# Side-chain changes in a minibinder against ribosomal protein bL9

The target was large ribosomal subunit protein bL9 from the Terrabacteria group, possibly a single domain of it.

Target sequence: MKVILLKDVKKVGKKDEIVDVSDGYATNFLIPRKLAVPYNERTISQLKANQARALAEEKAHKEEALVNKKKLEEKEISFILAIGEKGKAFGAITAKKVEEKIKEEFKINVDRRKFVNFQPLNQLGPTIVEIELFKDVIAKVKVLVKDKE

Starting binder: SEELLNAENVTFSQLGEVMHRVYDRILAEKGEEAALDLVAATFEKFEAAEKKGDEEAKKKYYRLIVSQ

A model of the two together, with the target as the first chain:
């Protein structure tokens, strides 16, 4: 009988693949184990609906990332870093501090684990913090580190 | 289990019942690939025997699974 696999089954096929297997194997093992469903008009319609929904959700998440990229790139954010008598910084601006500042000023939750090659900011002046908001969507956030007067 | 070993005729449903138990044990001992390979091969052979009306072969494959 033909079945639609609900997950990868080694030597049988991949998730969402339509495969032909013995009736006994399908009815007495694959289907009861929720590894497959029977291939019919209803289950194919459900599969297509699920795939369309997943694709639409991915597209919506990408569009949201593009909107957030634009917002993040429109304005510079700033930090104050204390500089000692010999011009050495007291501490550094961490990824966590950048994440918190972005949430505060833009109301956008970014994941600091998605910062691209980030080094803690320990020098005055302008820099760019790159954040991967979605696959192939990277925001270049302008950051200014200022001296405490 | 011993009662099933002495069954005169073995059905796909009876094979399925024992296969669920054996699958869980092989999964824990040897991993998913080994467990799924055993299940797929056994059902394929059992179906071929059923198509030929070879009741001795069906019993053979059933006993092999029960002995796992």
């Amino acid at each position: 009988m033909k079945v639609i696999l609900l997950k990868d089954v080694k030597k049988v096929g991949k998730k969402d693949e339509i495969v032909d297997v013995s009736d006994g194997y399908a009815t007495n093992f694959l289907i009861p184990r929720k590894l497959a469903v029977p291939y019919n008009e209803r289950t194919i319609s459900q599969l297509k609906a699920n795939q369309a929904r997943a694709l639409a959700e991915e597209k919506a998440h990408k569009e949201e990332a593009l909107v957030n990229k634009k917002k993040l790139e429109e304005k510079e954010i700033s930090f104050i870093l204390a500089i000692g008598e010999k011009g050495k910084a007291f501490g550094a601006i961490t990824a966590k501090k950048v994440e918190e500042k972005i949430k505060e000023e833009f109301k956008i939750n970014v994941d600091r684990r998605k910062f691209v090659n980030f080094q803690p900011l320990n020098q005055l002046g302008p820099t760019i913090v790159e954040i991967e908001l979605f696959k192939d969507v990277i925001a270049k956030v302008k950051v200014l580190v200022k001296d405490k007067e | 289990s011993e009662e099933l070993l002495n069954a005169e005729n073995v059905t796909f449903s009876q094979l399925g019942e024992v296969m669920h138990r054996v699958y869980d044990r092989i999964l824990a001992e040897k991993g998913e690939e080994a467990a799924l390979d055993l299940v797929a091969a056994t059902f394929e052979k059992f179906e071929a025997a059923e198509k030929k009306g070879d009741e001795e072969a069906k019993k053979k494959y059933y006993r092999l699974i029960v002995s796992q």

All structures and binding effects described here were computed, and none was measured.

## The charged edges and the aromatic center

When D24→S + E33→R was introduced into the starting binder, the first baseline, predicted binding declined sharply. Binder D24 had formed a salt bridge with target R33, and binder E33 another with target K10. The mutant could not be placed reliably, perhaps because it removed both acids and set a positive charge near a lysine.

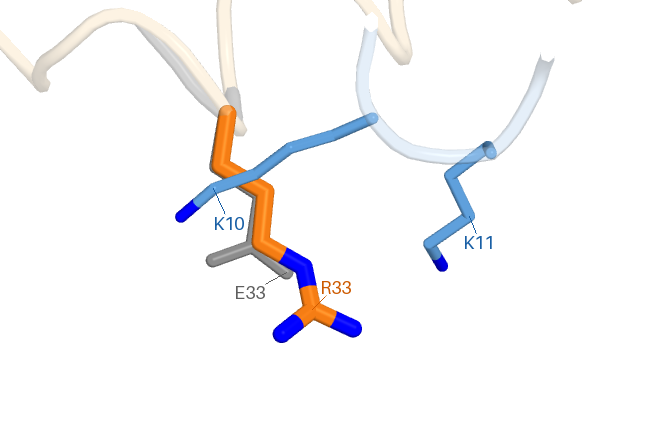
E33→R laid onto the earlier design's pose near target K10 and K11, with the old side chain gray, the new one orange and target residues blue. These views use one predicted model apiece and draw its polar contacts as dashes; a bond that most other predictions lack is treated as absent in the text.

The F12→Y mutant was predicted to perform on par with the baseline. Either ring lay against target G24, where the lack of a side chain leaves the helix backbone exposed. The hydroxyl found no steady partner, and the change was not kept.

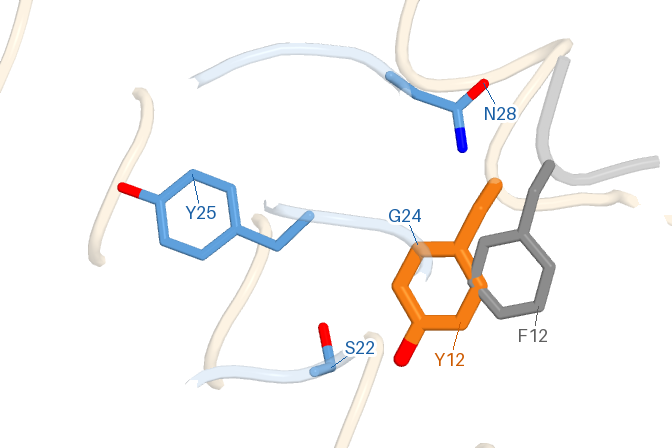
F12→Y beside target S22, G24, Y25 and N28.

For E44→L, the computed verdict on binding was also steady. Neither glutamate nor leucine made lasting contact with the target from this spot on binder helix 3, and the baseline stayed as it was.

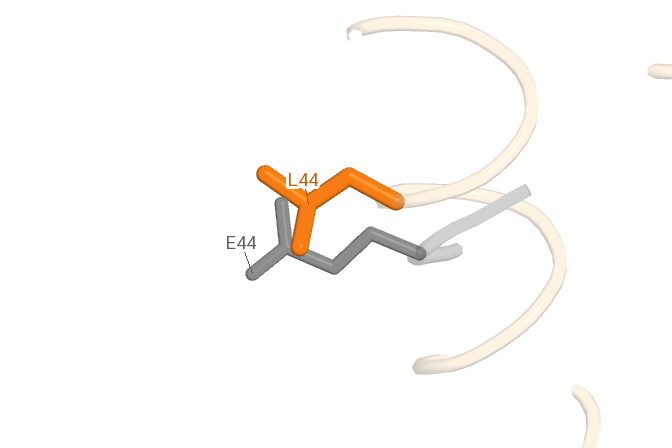
E44→L, with no target residue close enough to draw.

With H20→L + A40→K, predicted binding declined. Binder H20 had hydrogen-bonded to target R33 and the backbone of N28, which a leucine side chain cannot do. Binder A40 had rested against target Y25, where lysine might be crowded. The mutant's pose was uncertain, and either change could have been responsible.

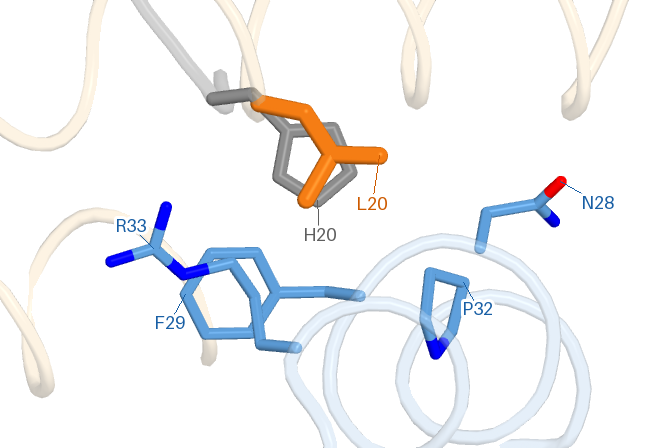
H20→L among target N28, F29, P32 and R33.

In the prediction, the F43→Y mutant matched the baseline. Binder F43 had touched target G24, Y25, N28 and F29, whereas tyrosine held only Y25 and F29. That aromatic contact was apparently enough, but phenylalanine stayed.

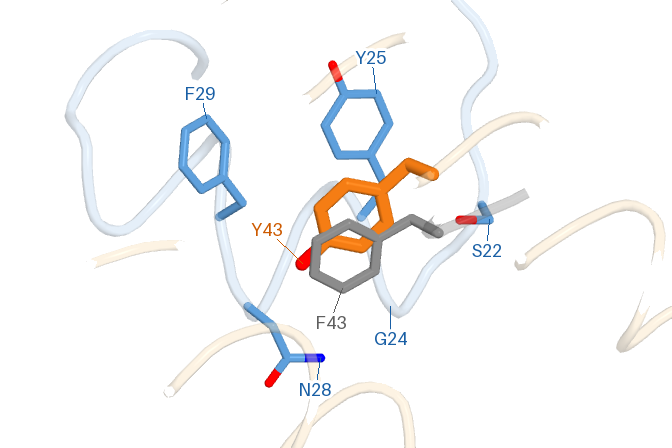
F43→Y facing target S22, G24, Y25, N28 and F29.

## Helix 3, the lysine-rich loop and the patch at target G24

The computed verdict on V39→A was better binding, and this mutant became the baseline. Valine had touched target Y25 and F29, while alanine reached only F29. Binder H20 also lost its backbone hydrogen bond to target R33, and binder D37 its packing against target K11. These losses do not explain a gain, though alanine favors helices more than valine does and may have eased a tight fit.

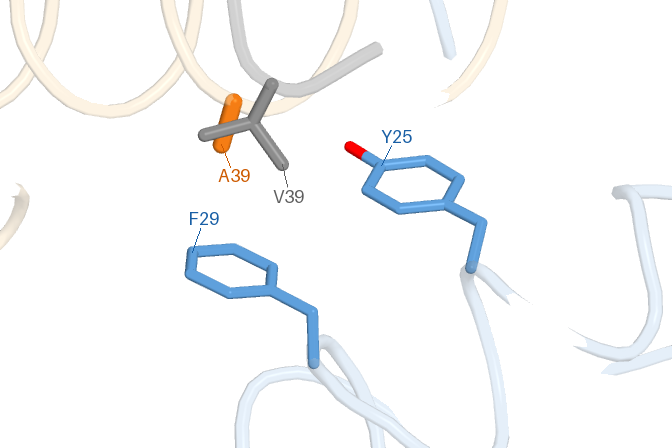
V39→A next to target Y25 and F29.

Introducing F12→Q + L36→I lowered predicted binding. The glutamine hydrogen-bonded to the backbone of target G24 and Y25, and the isoleucine added target L35 to the existing contact with V9. However, binder E33 lost its salt bridge and packing with target K10, which now lay against binder D37, and binder F43 left target G24. The new contacts apparently did not make up for this.

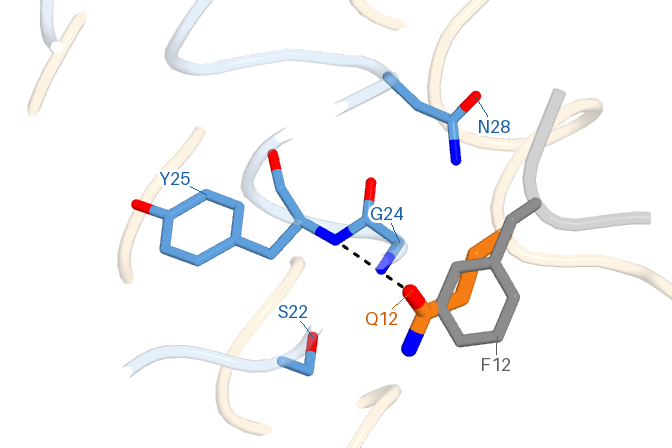
F12→Q near target S22, G24, Y25 and N28.

The L36→I mutant, without the glutamine, was also predicted to do worse than the baseline. It reproduced the rearrangement around target K10 and G24, so isoleucine alone was enough to cause it. Branching close to the backbone may have shifted how helix 3 met the target loop. The baseline kept its leucine.

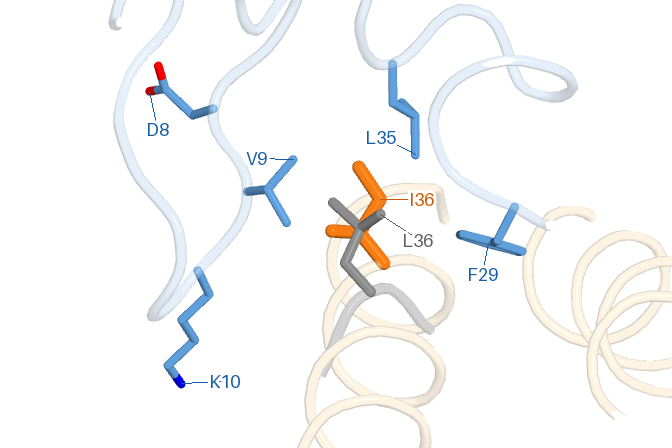
L36→I beside target D8, V9, K10, F29 and L35.

For F12→L + A40→S, the predicted verdict was weaker binding. Leucine only grazed target G24 and N28, probably covering that flat patch less well than a ring. Serine, like the alanine in this baseline, hardly reached the target, and binder E47 lost its packing against target S22. The two changes shared the suspicion.

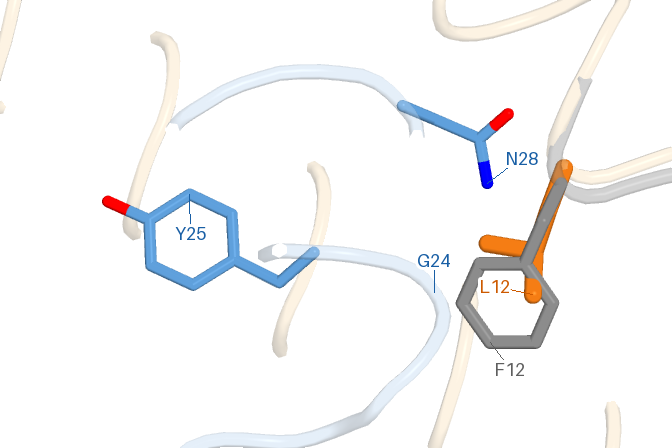
F12→L near target G24, Y25 and N28.

## Helix 2 against target F29 and R33

When Y23→F + E32→A was introduced, predicted binding fell steeply. Binder Y23 had lain against target F29 and R33, and binder E32 had paired with target K7. No dependable pose emerged. Since phenylalanine retains the ring, the missing salt bridge was a plausible cause, but the tyrosine hydroxyl may also have mattered.

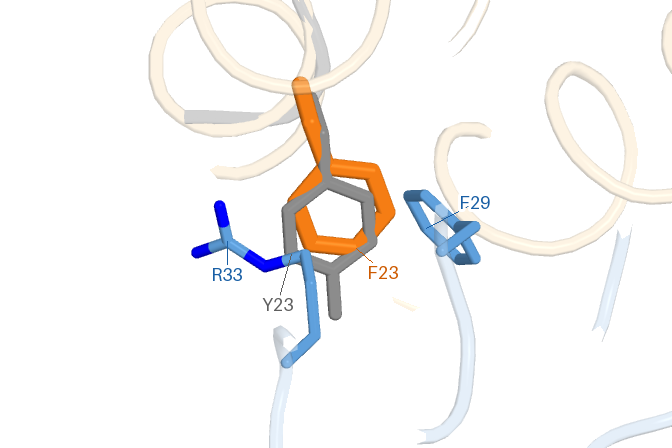
Y23→F next to target F29 and R33.

The M19→K + H20→Y mutant was computed to perform far below the baseline and had no well-defined binding position. Lysine put a charge where methionine had covered target F29. Tyrosine, being longer than histidine, was unlikely to reproduce its hydrogen bonds to target N28 and R33. Either could have disrupted the site.

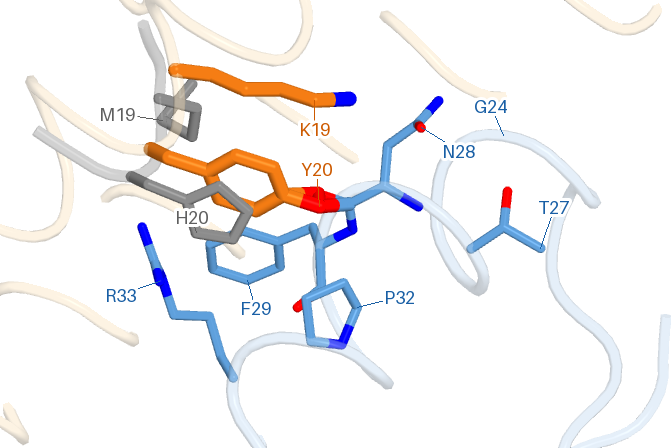
M19→K + H20→Y with target G24, T27, N28, F29, P32 and R33.

## The hydrophobic face and its polar rim

The predicted verdict on L36→I + E44→L was improved binding, and both changes entered the baseline. Isoleucine again touched target V9 and L35, and leucine now reached target V12, which the glutamate had not steadily contacted. Binder H20 regained its backbone hydrogen bond to target R33, although binder E47 lost its hydrogen bond to target S22.

Isoleucine alone had hurt this same baseline, so L44 made the difference. Yet L44 had done nothing in the starting binder, which suggests that its contact depended on the fit created by I36, A39 or both.

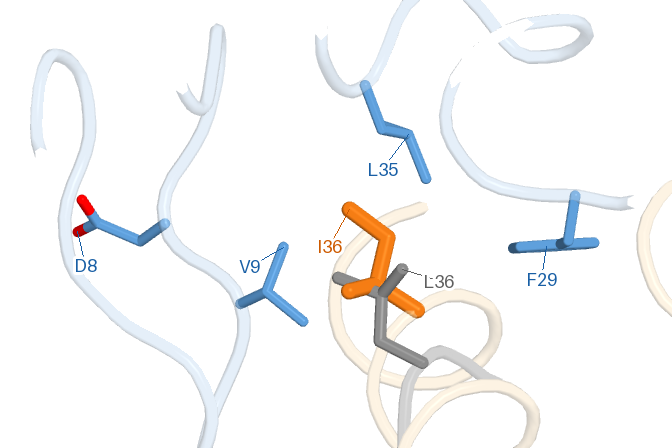
L36→I beside target D8, V9, F29 and L35.

With M19→A + F43→Y, predicted binding dropped heavily and the pose became unreliable. Both binder positions had touched target F29, with F43 also on Y25. Tyrosine had been tolerated earlier, so truncating the methionine was the likelier cause, though the background now differed.

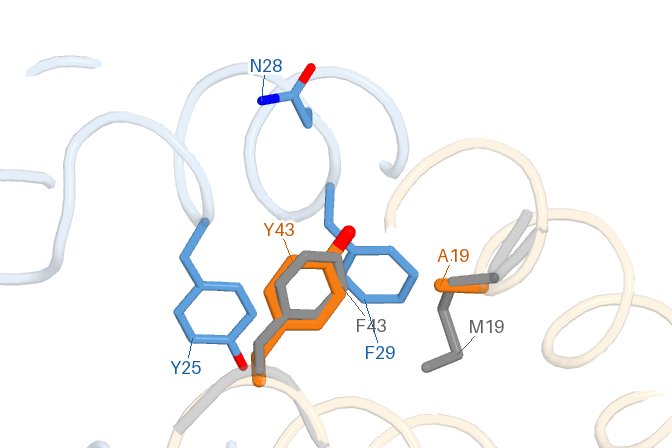
M19→A + F43→Y around target Y25, N28 and F29.

The F43→V mutant was likewise predicted to fall far short of the baseline, and it could not be positioned with any certainty. Valine was probably too short to span target Y25 and F29. Taken with the tolerance for tyrosine alone, this pointed to a need for a large, probably aromatic side chain.

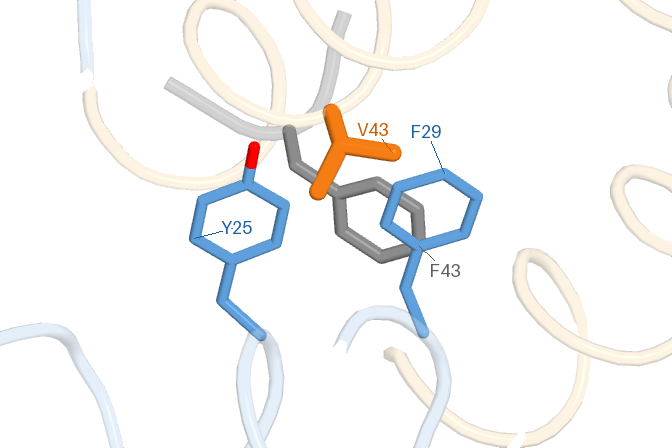
F43→V facing target Y25 and F29.

For F12→Y + E47→D, the computed verdict was stronger binding, and the pair was carried forward. The ring at binder position 12 stayed on target G24 but gave up the contact with Y25 that it had in this baseline. The shorter aspartate hydrogen-bonded to target S22, where glutamate had by then only been packing. Tyrosine had earlier been neutral, making that bond an attractive explanation, but aspartate was never tested alone.

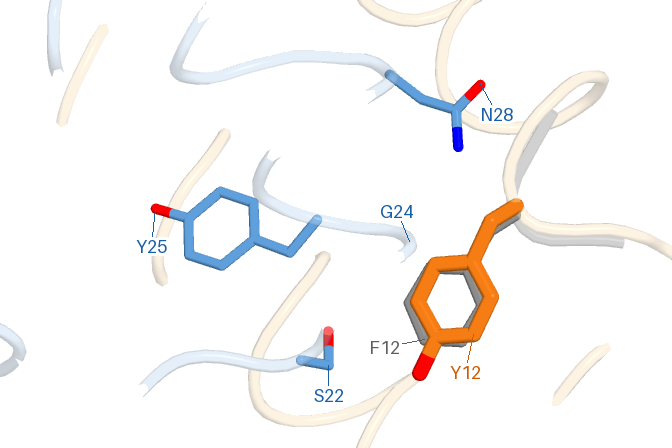
F12→Y beside target S22, G24, Y25 and N28.

Introducing S13→D + I36→D weakened predicted binding greatly. Binder position 13 only brushed target N28 with either side chain. Binder D36 traded the hydrophobic contact with target V9 and L35 for a salt bridge to K7, while binder L44 came off target V12 and binder H20 lost its backbone hydrogen bond to target R33. Binder D37 gained a salt bridge to target K11, but the ion pairs seemingly could not replace the lost packing, and a cost from D13 could not be excluded.

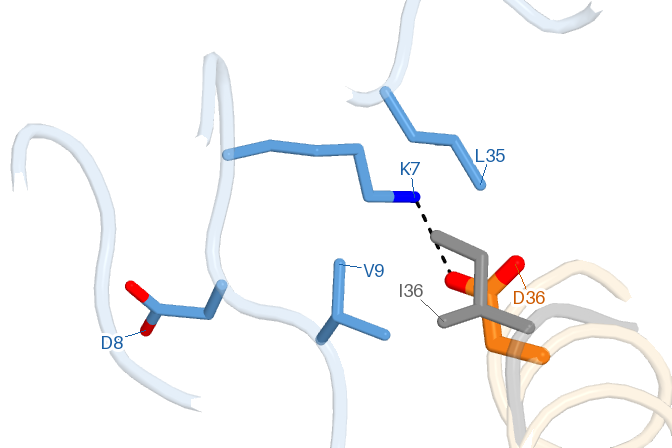
I36→D among target K7, D8, V9 and L35.

## What the target wants from a binder

The best design carried F12→Y + L36→I + V39→A + E44→L + E47→D. It was predicted to bind far better than the starting binder, with a confidently modelled interface.

Final binder: SEELLNAENVTYSQLGEVMHRVYDRILAEKGEEAAIDLAAATFLKFDAAEKKGDEEAKKKYYRLIVSQ

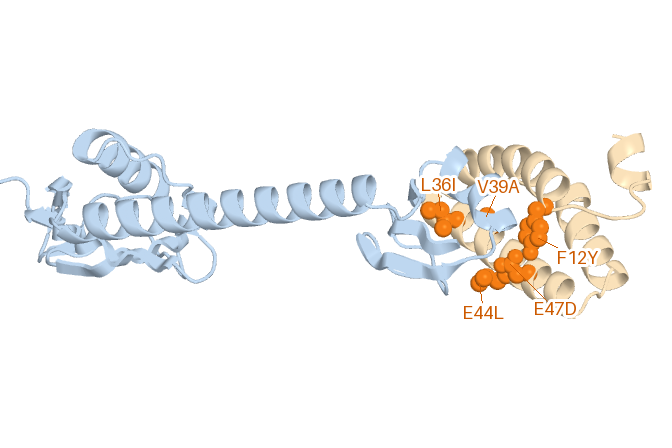
The whole final complex, with the target pale blue, the binder pale orange and the side chains that differ from the start as orange spheres.

The predictions favored a hydrophobic center over target Y25 and F29, built from a large ring at binder position 43, methionine at 19, tyrosine at 23 and a small alanine at 39. Beside it, they favored an aromatic residue at 12 over target G24. Binder I36 on target V9 and L35 and binder L44 on target V12 were favored as a pair, since neither had helped when tried alone.

Around this center, the favored design kept binder H20 hydrogen-bonded to target N28 and R33, with binder acids at 24, 32 and 47 meeting target R33, K7 and S22. The clearest things to avoid were a small side chain at 43 and isoleucine at 36 without L44. On the less direct evidence of paired changes, the predictions also argued against replacing M19 or H20, stripping the acids that face the target's basic residues, and putting a charge on the hydrophobic patch at position 36.